User: The target is a RiboL-PSP-HEPN domain-containing protein from Acinetobacter.

Target sequence: MRIQEIKQYRSNRVERGAEPIKNFCNIGIECSTASNQLLENNYQSEFSHLIERSIVISFISAVEVYYKDIVDTIFKLCNPEFIKEPLKHIHQNKYDINDLIDLHVNMIHPCELVTNGLSFQNTESIERVFSKFLKKGFWSSLNGMKFRFKDMPKKIATYEDKYLQSLKYLFNLRHELIHDAAKRKFIDSDLIKHIDNASLCVIFSNIILLKMINENLDPELKIKD

Starting minibinder: SREAKIKALYEKYKDSDDPEYKLYAFVAISLLNDVDIGDDDVDDDDEKISNSEVHSQVAALLD

Structure prediction before any mutation:
Amino acid sequence: MRIQEIKQYRSNRVERGAEPIKNFCNIGIECSTASNQLLENNYQSEFSHLIERSIVISFISAVEVYYKDIVDTIFKLCNPEFIKEPLKHIHQNKYDINDLIDLHVNMIHPCELVTNGLSFQNTESIERVFSKFLKKGFWSSLNGMKFRFKDMPKKIATYEDKYLQSLKYLFNLRHELIHDAAKRKFIDSDLIKHIDNASLCVIFSNIILLKMINENLDPELKIKD
Amino acid sequence: SREAKIKALYEKYKDSDDPEYKLYAFVAISLLNDVDIGDDDVDDDDEKISNSEVHSQVAALLD
Repeated sequence: MRIQEIKQYRSNRVERGAEPIKNFCNIGIECSTASNQLLENNYQSEFSHLIERSIVISFISAVEVYYKDIVDTIFKLCNPEFIKEPLKHIHQNKYDINDLIDLHVNMIHPCELVTNGLSFQNTESIERVFSKFLKKGFWSSLNGMKFRFKDMPKKIATYEDKYLQSLKYLFNLRHELIHDAAKRKFIDSDLIKHIDNASLCVIFSNIILLKMINENLDPELKIKD
Repeated sequence: SREAKIKALYEKYKDSDDPEYKLYAFVAISLLNDVDIGDDDVDDDDEKISNSEVHSQVAALLD
């Protein structure tokens, strides 16, 4: 049992702040800004490849952290009856009485075990988890989606399939970069477009996920009439 | 109204010592109060929002 990893995630989650999408967007803006500055300044040094690699790896790490923090949010806020059936499919480990004593002694909720065990290494692993909560295809639920901010009523955001395709591309690129320290991906305008598109994919999915969470809140957490 | 109840809940728990209630307050007040979703009332005059505007708006909504 990975007690120290669970406590480290708990500490990091508190430090990141309450809202996962805000945390993600701040990192996405940093990645996009850094990429544009490198491109605009034609930055070339013996260390450029490390910076370029770091941007891609950091961006996808932020995506993984975002979805992990959403699962943590679901477990903390949603009705236990809503969680129960998806939970059977996303975590099937068995625990003995000594494991349960260790959780109790360390004040670890069993849902923290599940969250710590999640691995979002690609869009398919994200799909497998969130389709269980939505009871329908996760990425396909974004098809046709539109939204607008209330303070920008003449501007509309429309989901496009290229947003998911860019997220898939960046997951694959991050995988290649992790497994080959000599591999290089130059920052160019296409990479910046992929980062921006992938960020939009996460943002659209966040809207669906927040709607689901609000529809399934734990009644013990709501204000009584 | 539902919006008034959500704002009252946010005010009640935003400074809570219990992290679950605090997290609930932020989720309750977040994008659902500032975003219209799934609207078929798209006007021909509507413009596409820029990616940077989306990122900035989302990042700013919970301050």

Expert: All structures and outcomes here are computed predictions, not measurements.

User: The first trial is L23F, in the binder's second helix. What happens?

Expert: L23 rests against target A18 and T73. The replacement is predicted to be neutral, so the start remains the running best. F23 cannot be placed reliably, leaving no structural explanation.

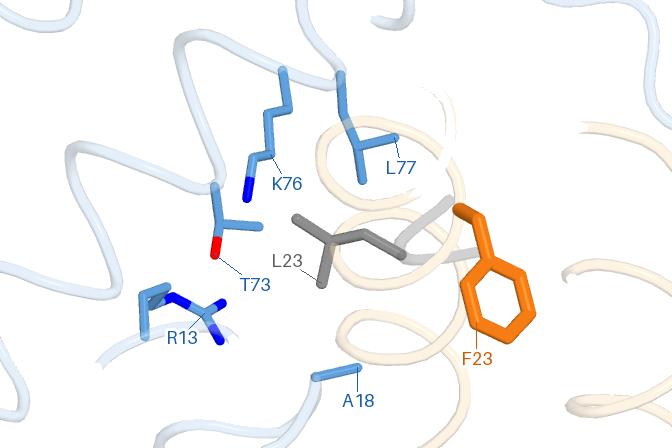
L23F beside target A18, T73, K76 and L77, with the old side chain gray, the new one orange and target residues blue. Throughout, dashed lines are the polar contacts of just the one model drawn; the text follows the consensus of the predictions, so the two can differ.

User: What about E53W with V54F, in the third helix?

Expert: E53 touches target M152 and forms a salt bridge with K155, while V54 meets target F149, L200 and I203. Computed binding goes down. The pose is uncertain, so crowding by the two aromatic side chains is only a guess.

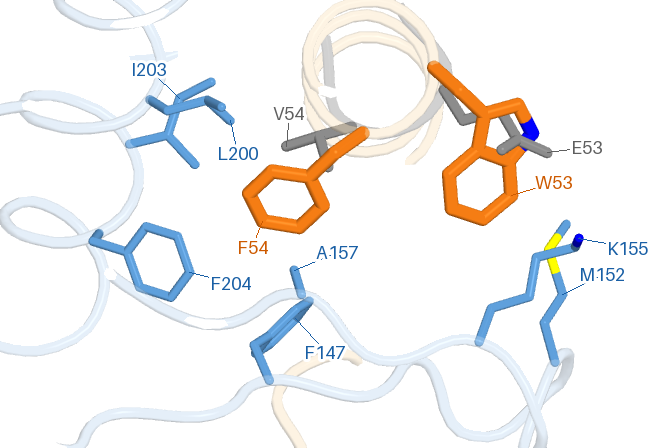
E53W and V54F near target M152, K155, L200 and I203.

User: And E53Y alone, replacing that same partner of target K155?

Expert: It is predicted to be deleterious, again without a dependable pose. Both replacements at 53 trade a negative charge for bulk, so losing the salt bridge may contribute.

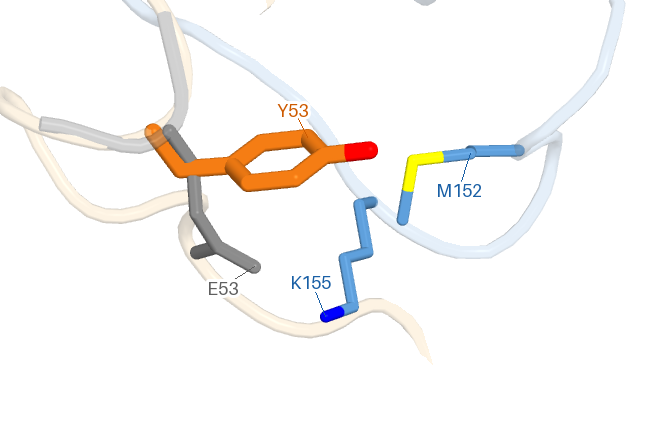
E53Y beside target M152 and K155.

User: In the same helix, H55 lies against target I29, S199 and I203. How does H55R fare?

Expert: It is predicted to be advantageous and becomes the running best. R55 runs along target C25, G28, I29 and I203, hydrogen-bonds to S32 and S199, and forms a salt bridge with D196. Its length probably lets it cover nonpolar surface while its charged tip reaches polar partners.

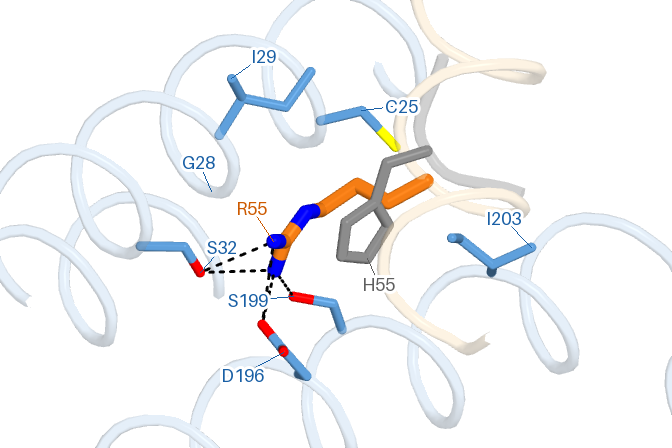
H55R among target C25, I29, S32, D196 and S199.

User: K12, in the binder's first helix, has no lasting target contact. Does K12E matter?

Expert: Computed binding is essentially unchanged, and K12 stays. E12 only grazes target K224, so the charge reversal is probably too peripheral to count.

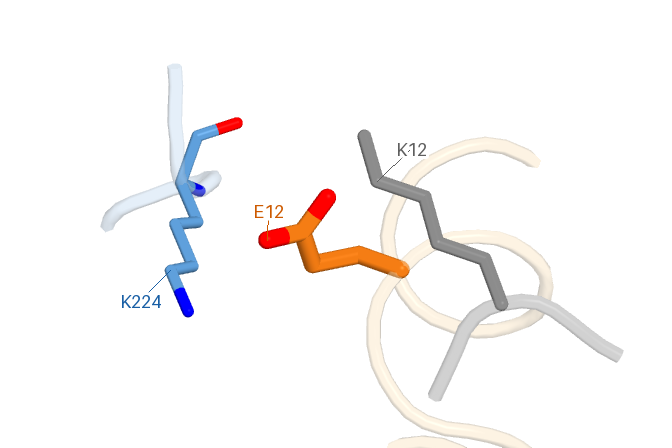
K12E near target K224.

User: R55 bonds to target S32, S199 and D196, while binder S56 just brushes target I29. What do R55I and S56D do together?

Expert: The pair is predicted to be tolerated but does not displace the running best. I55 contacts target C25, I29, D196, S199 and L200, and D56 remains marginal. Nonpolar packing may offset arginine's lost bonds, though the two replacements cannot be separated.

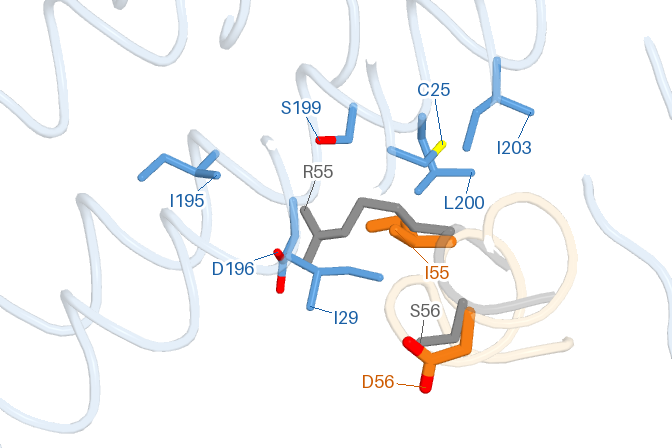
R55I and S56D near target C25, I29, D196, S199 and L200.

User: What about D34I and D36I, in the binder's strand?

Expert: In the running best, D34 skims target R148 and K150, and D36 skims target K146 and F147. Computed binding goes up sharply, making this the running best. I34 packs against target F147, F149 and I207, and I36 against target M145 and I207. Isoleucine favors strands and avoids the cost of burying a charge, which likely suits this hydrophobic patch. The credit belongs to the pair.

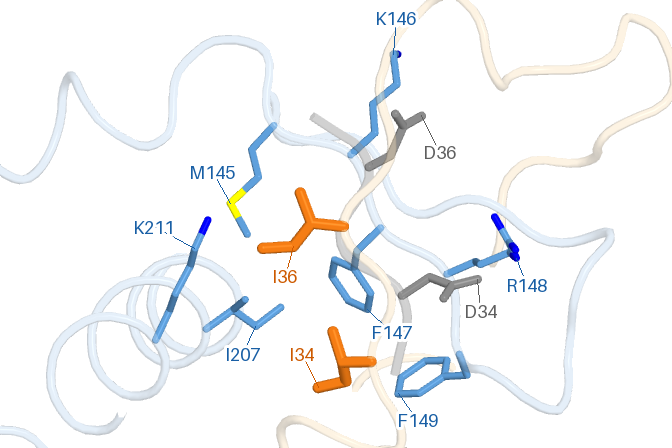
D34I and D36I beside target M145, F147, F149 and I207.

User: How does E3L with V58G compare?

Expert: E3, in the first helix, forms a salt bridge with target K150. V58, in the third, sits among target I21, C25, F149 and I203. The variant is a far poorer predicted binder. L3 finds no stable partner, and G58 hardly reaches the target. Glycine probably leaves a cavity and loosens the helix, but the lost salt bridge may also matter.

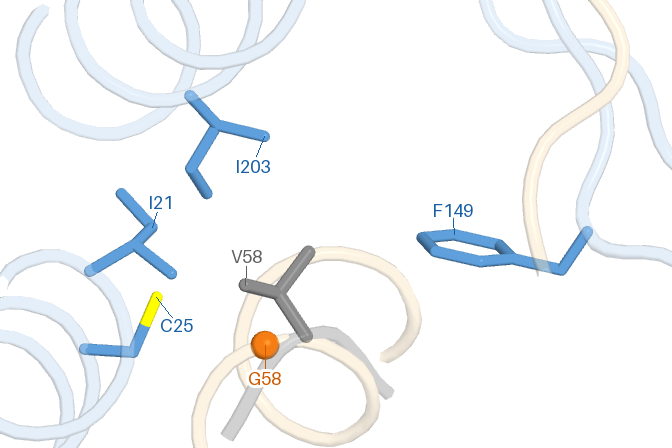
V58G among target I21, C25, F149 and I203.

User: L62, at the end of the third helix, touches target E19 and K22, with a backbone hydrogen bond to the latter. What comes of L62Y?

Expert: The replacement is predicted to be beneficial and joins the running best. Y62 keeps those contacts and adds target I21, plausibly because the ring covers more surface. Contacts also shift elsewhere, including a new hydrogen bond from binder Y10 to target E19.

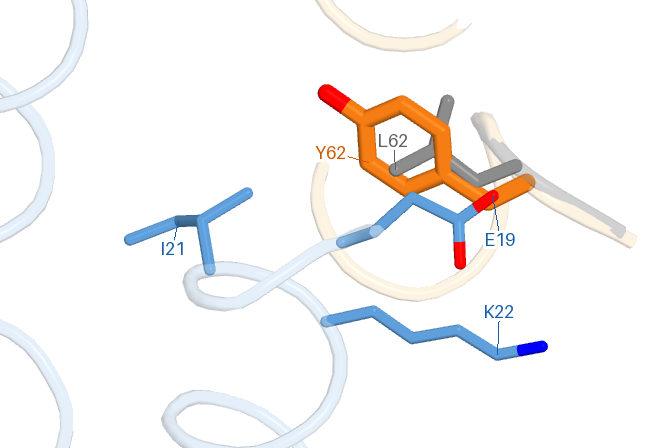
L62Y beside target E19, I21 and K22.

User: S30, in the second helix, scarcely meets target L210. What about S30W?

Expert: Computed binding goes down, although W30 reaches target I21, N206, I207 and L210. Binder F26 loses target P20 and I21, and binder Y10 loses its hydrogen bond, so the large ring may gain its contacts at the expense of existing ones.

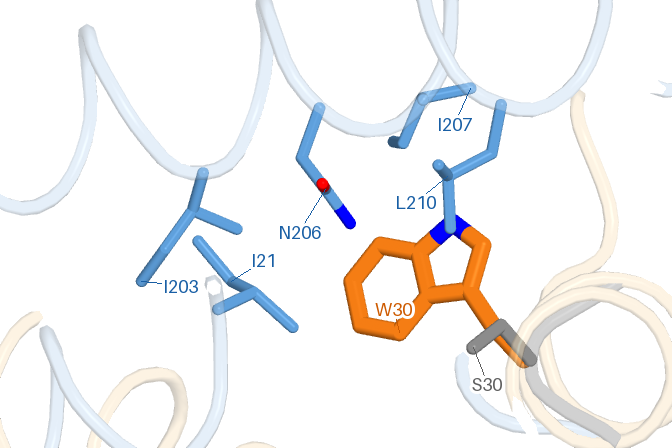
S30W near target I21, N206, I207 and L210.

User: And I49V, in the loop before the third helix?

Expert: I49 contacts target F149, M152 and A157 and pairs with the backbone of target I156. The trial is predicted to be neutral and is not carried forward. V49 touches target K155 and A157 and keeps the backbone bond, which may matter more than one methyl group.

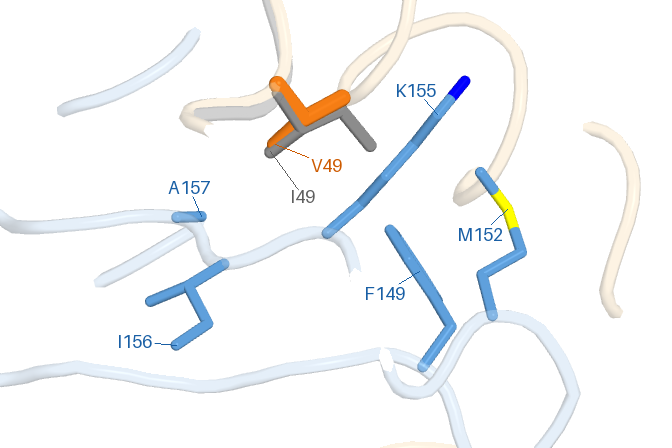
I49V near target F149, M152, K155, I156 and A157.

User: What does V58Y do at the site lined by target I21, C25, F149 and I203?

Expert: It is predicted to be severely damaging. Y58 gains target I207 but loses C25, and binder F26 parts from target P20 and I21. Together with the glycine variant, this suggests a site sized for a compact hydrophobic side chain.

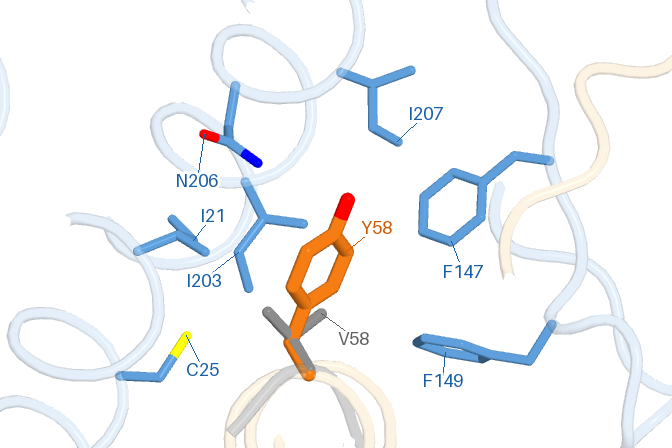
V58Y among target I21, C25, F149, I203 and I207.

User: L32, in the second helix, now only grazes target K150. How does L32D fare?

Expert: It gives a poorer predicted binder, even though D32 makes a salt bridge and a backbone hydrogen bond with target K150. Binder Y10 and Y62 each lose a hydrogen bond to the target, which may outweigh the gain. The local contacts alone do not explain the result.

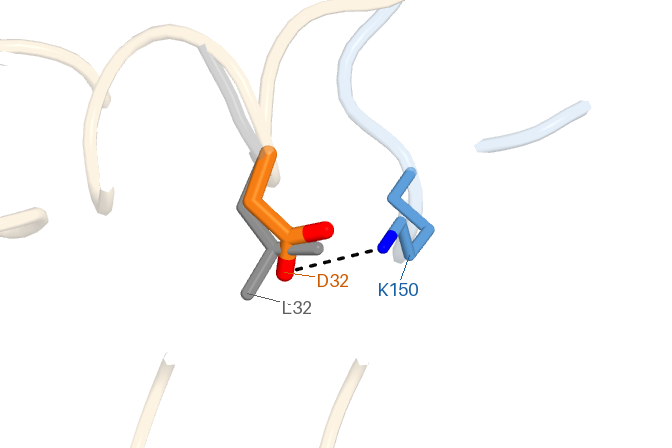
L32D beside target K150.

User: In the strand, I34 lies against target F147, F149 and I207. What about I34K?

Expert: Computed binding goes down steeply. K34 makes a backbone hydrogen bond with target K150, but the hydrophobic packing is gone. Neither aspartate nor lysine engages this patch as isoleucine does, suggesting that it disfavors charge of either sign.

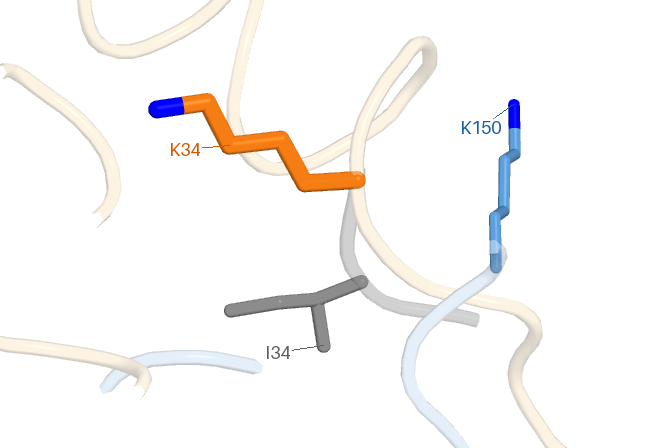
I34K near target K150, with the old binder laid onto the new pose.

User: What happens with E47D and V54L together?

Expert: Loop residue E47 pairs through its backbone with target K154 and I156, and V54 touches target L200 and I203. The combination is predicted to be deleterious. D47 keeps the backbone bonds and adds target K155, while L54 trades target I203 for F147. Both trials that enlarge position 54 fare worse, hinting at limited room, but neither isolates it.

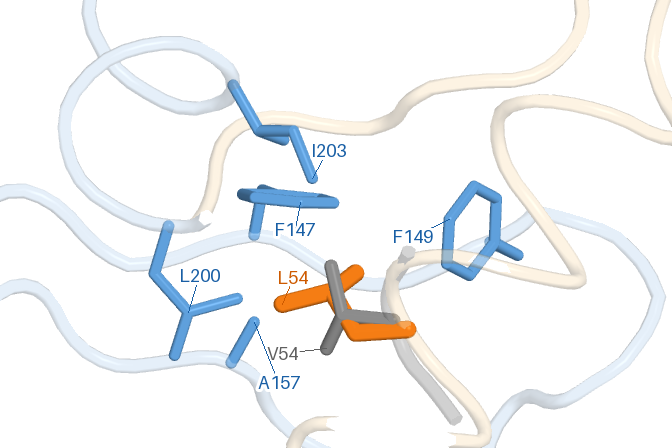
V54L near target F147, L200 and I203.

User: Which design is best overall?

Expert: The one carrying D34I, D36I, H55R and L62Y, a far better predicted binder than the start.

Its sequence: SREAKIKALYEKYKDSDDPEYKLYAFVAISLLNIVIIGDDDVDDDDEKISNSEVRSQVAALYD

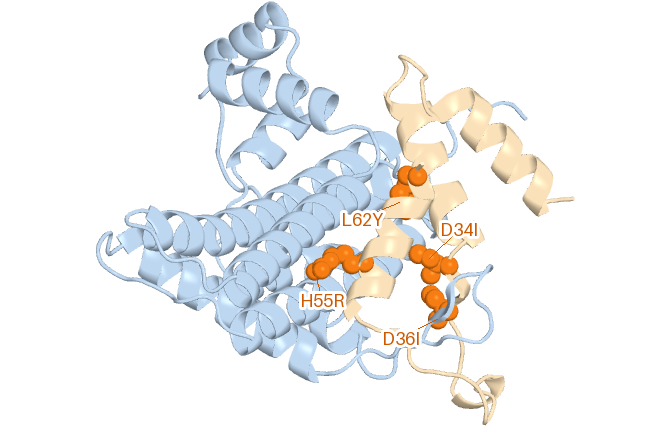
The final complex, with the target pale blue, the binder pale orange and side chains that differ from the start as orange spheres.

User: What does this target want from a binder?

Expert: The predictions favor hydrophobic strand residues at binder positions 34 and 36, covering target M145, F147, F149 and I207, with backbone pairing along the strand and the following loop. In the third helix they favor compact valine at 58 and probably 54, and tyrosine at 62 against target E19, I21 and K22. At 55 they prefer arginine, which reaches target D196, to histidine, though isoleucine does about as well alongside S56D.

They argue against charge at 34, large rings at 30, 53 or 58, aspartate at 32 and probably glycine at 58. New contacts can come at the cost of others, so judge each replacement across the whole modelled interface.